Designing a minibinder against an Actinophytocola anti-sigma factor antagonist

This site on the anti-sigma factor antagonist from Actinophytocola sp. mixes greasy side chains with exposed backbone and charged groups. A binder has to cover the nonpolar surface while giving any polar group it buries a partner in place of water. All structures and binding outcomes here are computed predictions, and none comes from an assay.

Target sequence: MERVLLDLAQEMVGDAVVVRAAGEIDLVSAPEFRSHLERACAHATPPEHVVADLTGVSFLGSAGLSVLLDIDERCRNRHTPLRVVATSPGTVRPLQVTGLDRVLNVVASLTEVPRPR

Starting binder, 94 residues: MREIKRVVREFFREFVRGVRNLPNREERLRELRKLQDKVFDFFEEYVSDKHSLEIIRLKLEIYEKVDKIRLYVKNGGGSPEDLEELIEEIFEED

At the start, the binder's third helix does most of the work. Its I56 and L60 lie against the target's L100, its Y63 hydrogen-bonds to the backbone of target L60, and its D67 and L71 meet target L27. From the second helix, binder F40 rests on target V97. Every change below is made in the binder.

The first step is K59E/Y63R/E64M/D67E, and this variant is predicted to be about as able to bind as the start. In the third helix, position 59 gives up its hydrogen bond to the target's V97 backbone, and R63 only grazes the surface that tyrosine covered. However, E67 keeps the hydrogen bonds to target S62, M64 settles against target S62 and A63, and binder L53 reaches target L69. Gains may offset losses, and the starting design stays.

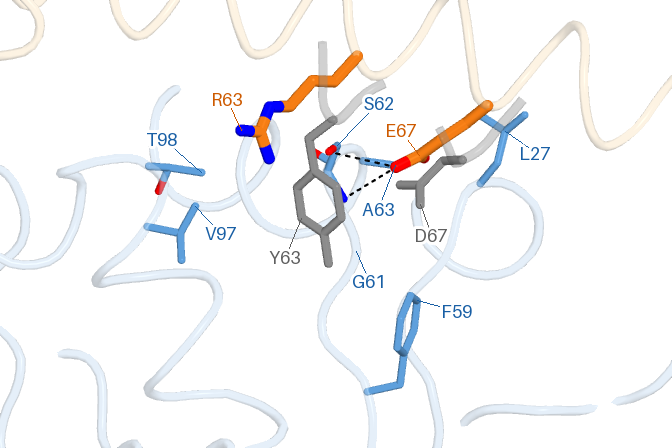
Y63R and D67E near target L27, S62, V97 and T98, with old side chains gray, new ones orange and target residues blue. Dashes in these pictures mark polar contacts in a single prediction; the description keeps to bonds found in a majority of the models.

When I55F is introduced, predicted binding improves greatly. Neither residue at this third-helix position touches the target steadily, yet binder F40 now extends to target R93 and P94, and binder D41 forms a salt bridge with R93. The larger ring may act indirectly, adjusting how the binder's helices sit together. This becomes the best design so far.

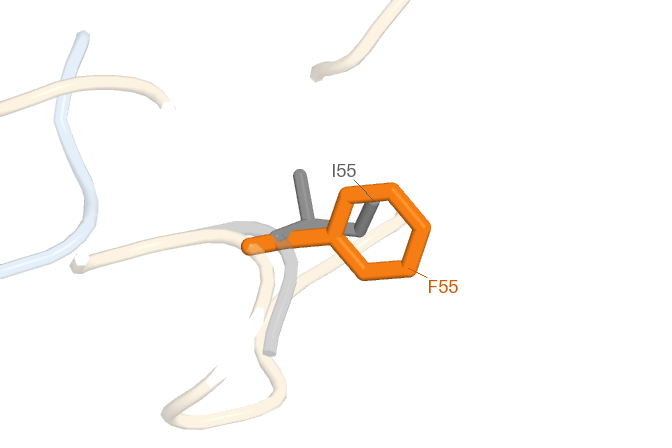
I55F, with no target residue close enough to be drawn.

If F40E/K59Q/D67L/K68R is introduced, binding is expected to weaken sharply. No reliable complex emerges, so only the old contacts can be read. Glutamate puts a charge where F40 covered target P94 and V97, and leucine removes the side chain that bonded to the target's S62 backbone. Either could be costly, and the set is dropped.

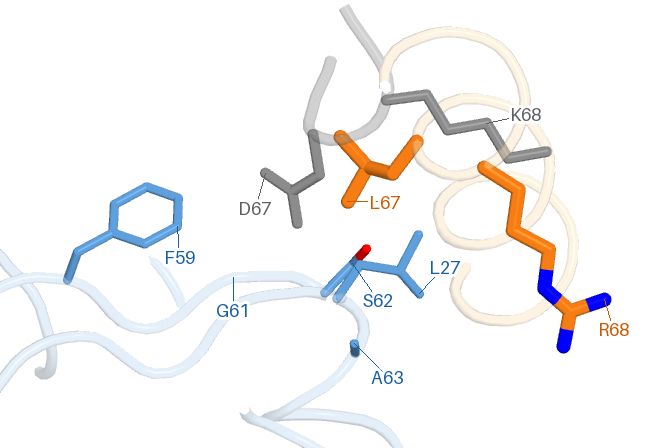
D67L and K68R near target L27, G61 and S62.

For H51R/I56M/L60F/D67R, the predicted change in binding is a large decrease, with the binder's placement uncertain. Arginine replaces the loop histidine that bonded to target R102, potentially bringing like charges together. Phenylalanine may also crowd the space that binder L60 filled among target L65, T98 and L100.

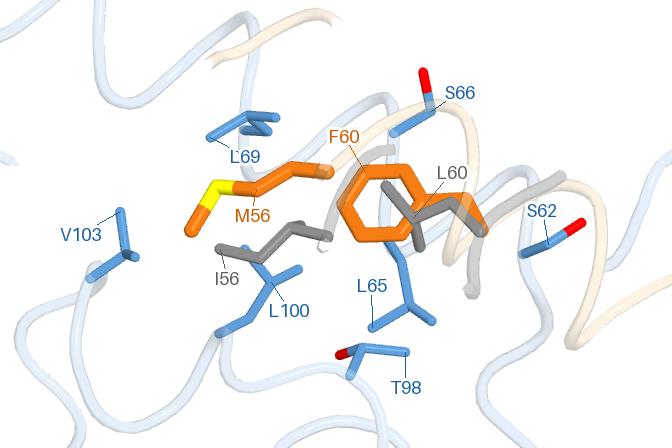
L60F and I56M near target L65, T98 and L100.

Set against the best design so far, F40L is predicted to underperform by a wide margin. Leucine still touches target R93 and V97 but loses P94. Since this change comes alone, it suggests that being nonpolar is not enough here, and that the reach and flat face of phenylalanine matter.

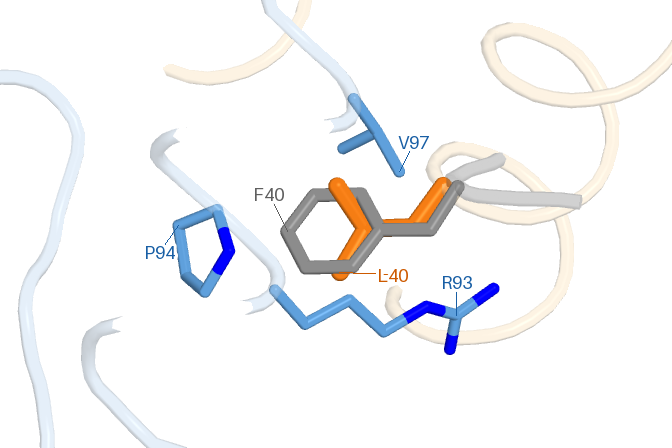
F40L beside target R93, P94 and V97.

The predicted effect of F40E/I56N/Y63N/D67N is strongly negative, and the modelled complex is unreliable. Binder F40, I56 and Y63 covered target V97, L100 and L65 respectively, and all become smaller and more polar. That plausibly strips away much of the nonpolar interface, though no one change can be blamed.

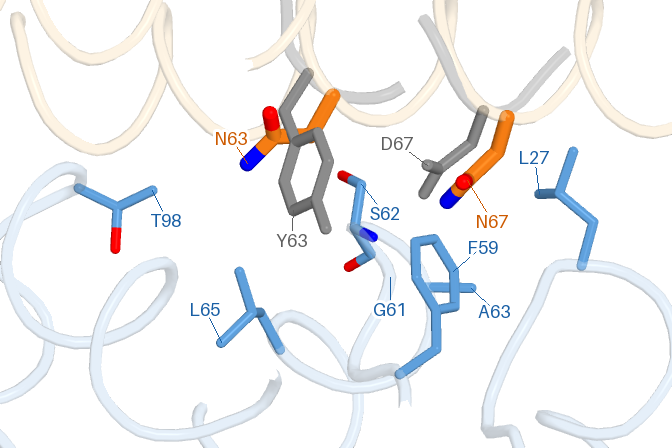
Y63N and D67N laid onto the earlier design's pose, near target L27, G61, S62 and L65.

The D41F/F43R/D67N/L71I variant is predicted to be far less able to bind, and has no dependable docked position. It removes the acid paired with target R93 and puts a charge where binder F43 met target V97. It also reshapes the leucine lying against target L27 and V28.

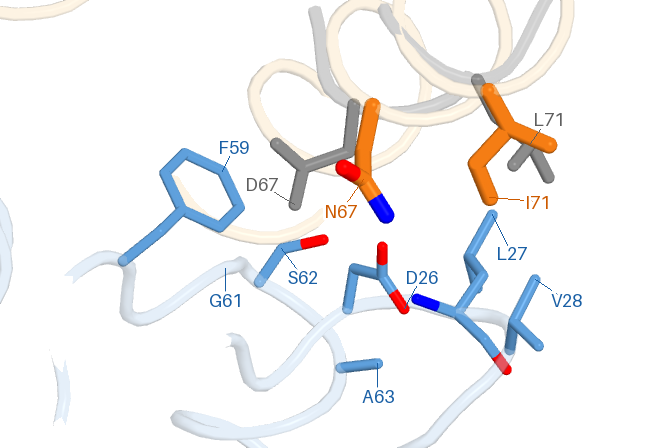
D67N and L71I near target L27, V28 and S62.

When I56A/K68L/R70A/L71I is introduced, modelled binding is much weakened and the pose becomes uncertain. Alanine probably cannot reach target L100 as I56 did, nor can it replace binder R70 in its salt bridge with target E24. The two residues that met target L27 change as well, so the cause may be shared.

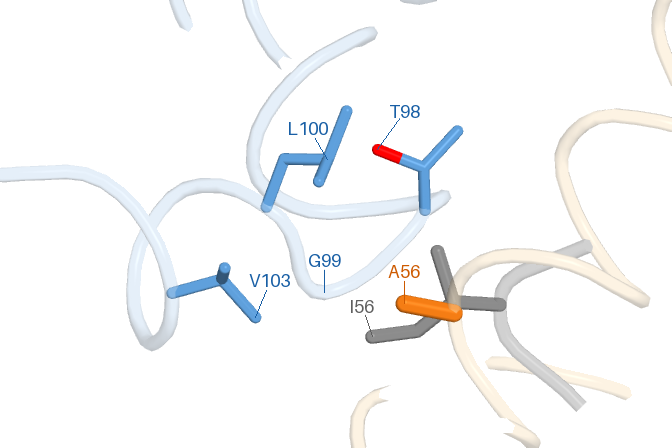
I56A near target T98, G99, L100 and V103.

If D49P is introduced, binding is expected to stay about the same. Neither residue at this loop position holds a steady target contact. The loop seems to tolerate proline without profiting from it, and the change is not kept at this step.

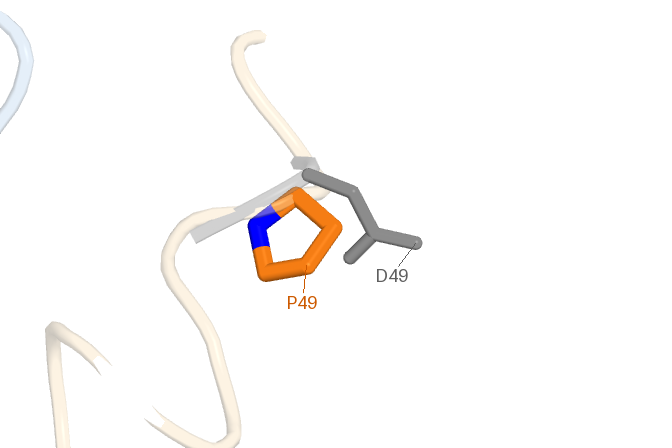
D49P, with no target residue near enough to show.

For F40V/Y63W/L71M/K74Y, the computed change in binding is a steep decrease, without a trustworthy pose. Valine shortens position 40, and tyrosine at 74 cannot keep the salt bridge to target E24. Tryptophan remains aromatic but lacks the hydroxyl with which binder Y63 presumably bonded to the target's L60 backbone.

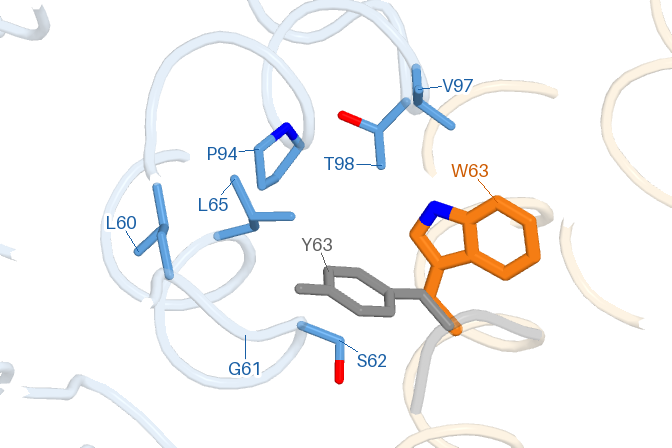
Y63W among target L60, G61, S62, L65 and P94.

Compared with the best design so far, F40Y/D41N/F43I/D67L is predicted to fall far short, and cannot be placed with confidence. Three of the changes alter the second-helix face over target R93 and V97, adding a hydroxyl, removing a charge and losing a ring. The fourth leaves no polar side chain at 67 for the target's S62 backbone.

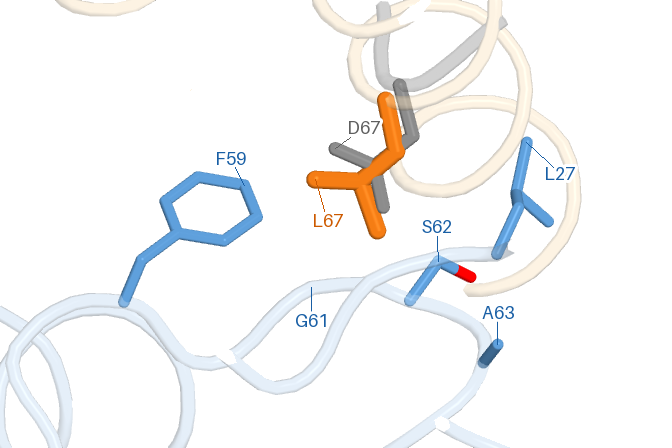
D67L laid onto the earlier design's pose, near target L27, G61 and S62.

The predicted effect of D49P/H51P/K59A/D67N is positive. P51 trades histidine's hydrogen bond to target R102 for close contact with G99 and R102. A59 loses lysine's bond to the target's V97 backbone but still touches T98, while N67 keeps the bond to the S62 backbone and lets go of L27 and G61. Binder V47 now meets target R102, and binder F55 reaches T98.

A stiffer loop and a smaller residue at 59 may let the surfaces fit more closely. D49P alone made little difference, and D67N also appeared in two losing sets, so credit belongs to the combination. All four changes are carried forward.

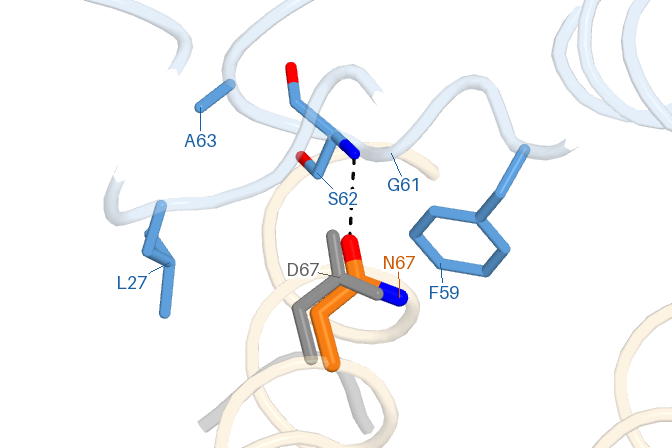
D67N near target L27, G61 and S62.

The D41G/P49S/A59G/E64D variant is predicted to be much less able to bind. D64 gains a hydrogen bond to target S62, but G41 loses the salt bridge to R93 and G59 only brushes T98. Binder F40 also slips off R93 and P94, and F55 off T98. Glycine tends to destabilize helices, which may contribute to this wider loosening.

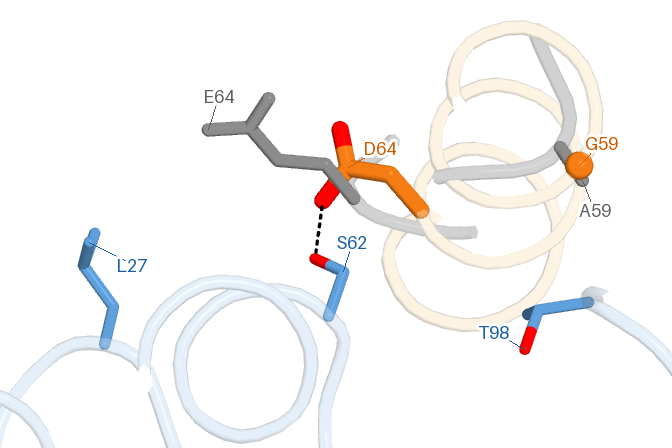
E64D and A59G near target L27, S62 and T98.

When N75M is introduced, predicted binding is essentially unchanged. This third-helix position makes no lasting target contact with either side chain, so methionine apparently has nothing to cover. Asparagine stays.

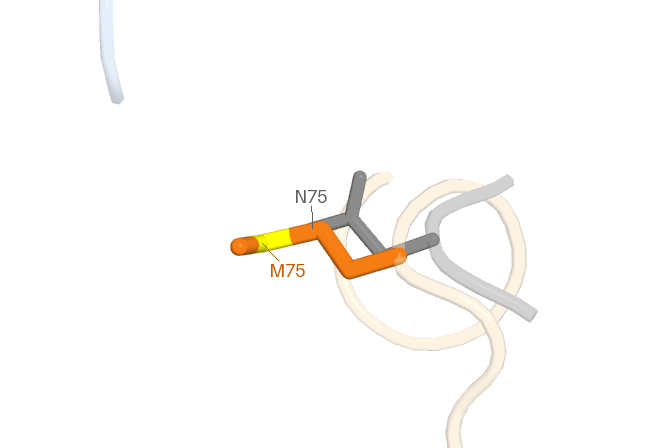
N75M, with no target residue within drawing range.

If Y63S is introduced, binding is expected to weaken greatly, and no reliable complex is found. Tyrosine lay across target L60, G61, S62, L65 and P94 while bonding to the L60 backbone. Serine retains a hydroxyl but is probably too short for either job. Arginine was tolerated here in the first step, though it is long and came with other changes in an earlier design.

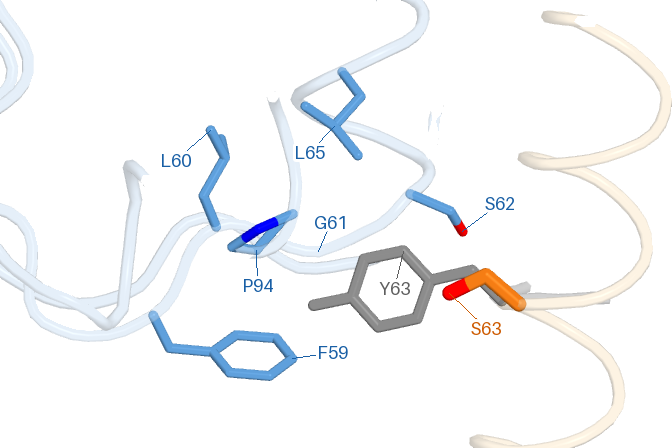
Y63S near target L60, G61, S62, L65 and P94.

For Q36N/F43L/F55R/R70W, the predicted change in binding is a large decrease. L43 still meets target V97, but R55 leaves T98, W70 loses both E24 and F59, and N36 drifts from F59. Binder F40 loses R93 and P94 again, consistent with F55 supporting that contact indirectly, and binder V47 loses R102. New contacts around target T98 and G99 apparently do not compensate.

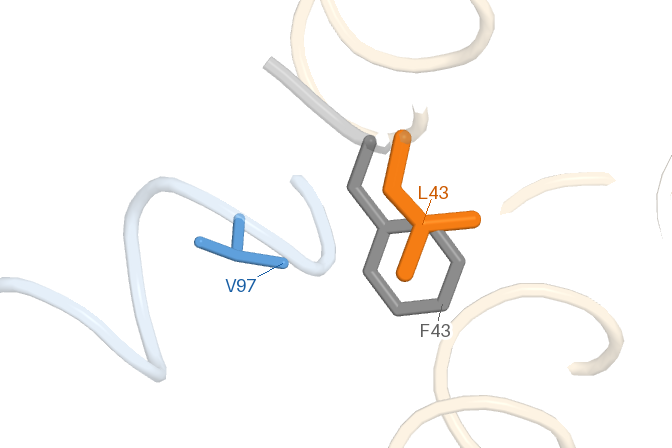
F43L beside target V97.

Against the best design so far, Q36K/P49W/R70M/L71Y is predicted to underperform. Y71 preserves contact with target L27 and V28, W49 only skims R102, and K36 loses a faint contact with F59. The clearest loss, and a likely cause, is at binder position 70, where methionine keeps neither the salt bridge to target E24 nor the contact with F59.

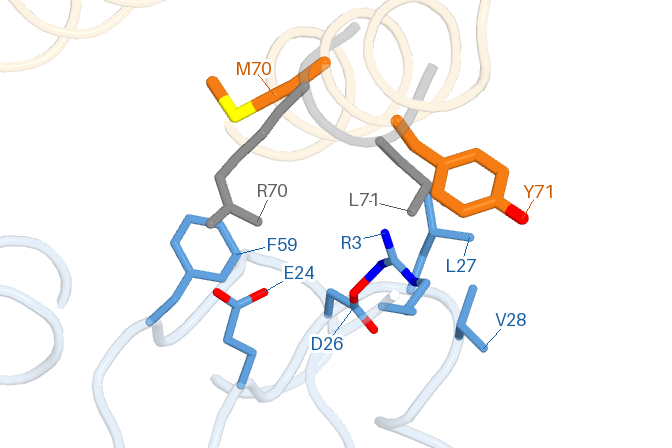
L71Y and R70M near target E24, L27, V28 and F59.

The best design overall carries D49P/H51P/I55F/K59A/D67N. It is predicted to bind far better than the start, with a confidently modelled interface.

Final binder: MREIKRVVREFFREFVRGVRNLPNREERLRELRKLQDKVFDFFEEYVSPKPSLEFIRLALEIYEKVNKIRLYVKNGGGSPEDLEELIEEIFEED

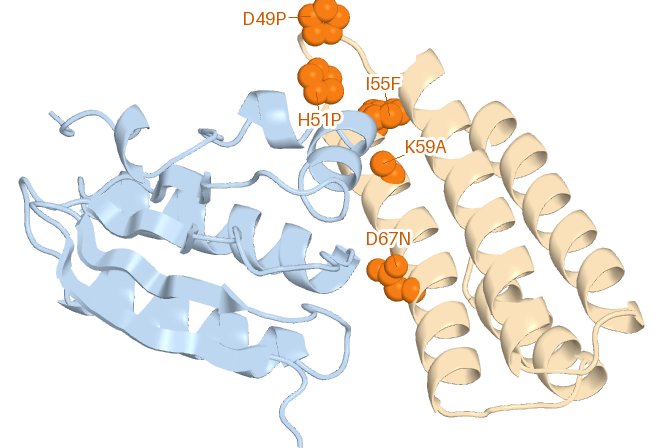
The final complex, with the target pale blue, the binder pale orange and side chains that differ from the start as orange spheres.

The predictions favor a nonpolar center with specific aromatic residues. Single changes support phenylalanine at binder position 40 over target R93, P94 and V97, tyrosine at 63 along the target's L60 to L65 stretch, and phenylalanine at 55, which may work largely by supporting the fit. Around these, binder F43, I56, L60 and L71 cover target V97, L100, L65 and the L27/V28 pair, respectively.

On evidence from combined changes, the predictions also favor a hydrogen-bonding residue such as asparagine at 67 for the target's S62 backbone, alanine at 59 beside T98, and prolines at 49 and 51 near R102. The edges pair opposite charges, with binder D41 and E44 facing target R93, and binder R70 and K74 facing target E24. The changes to avoid are shrinking 40 or 63 and, less certainly, breaking those salt bridges, putting charge against target V97, or placing glycine in the contact helices.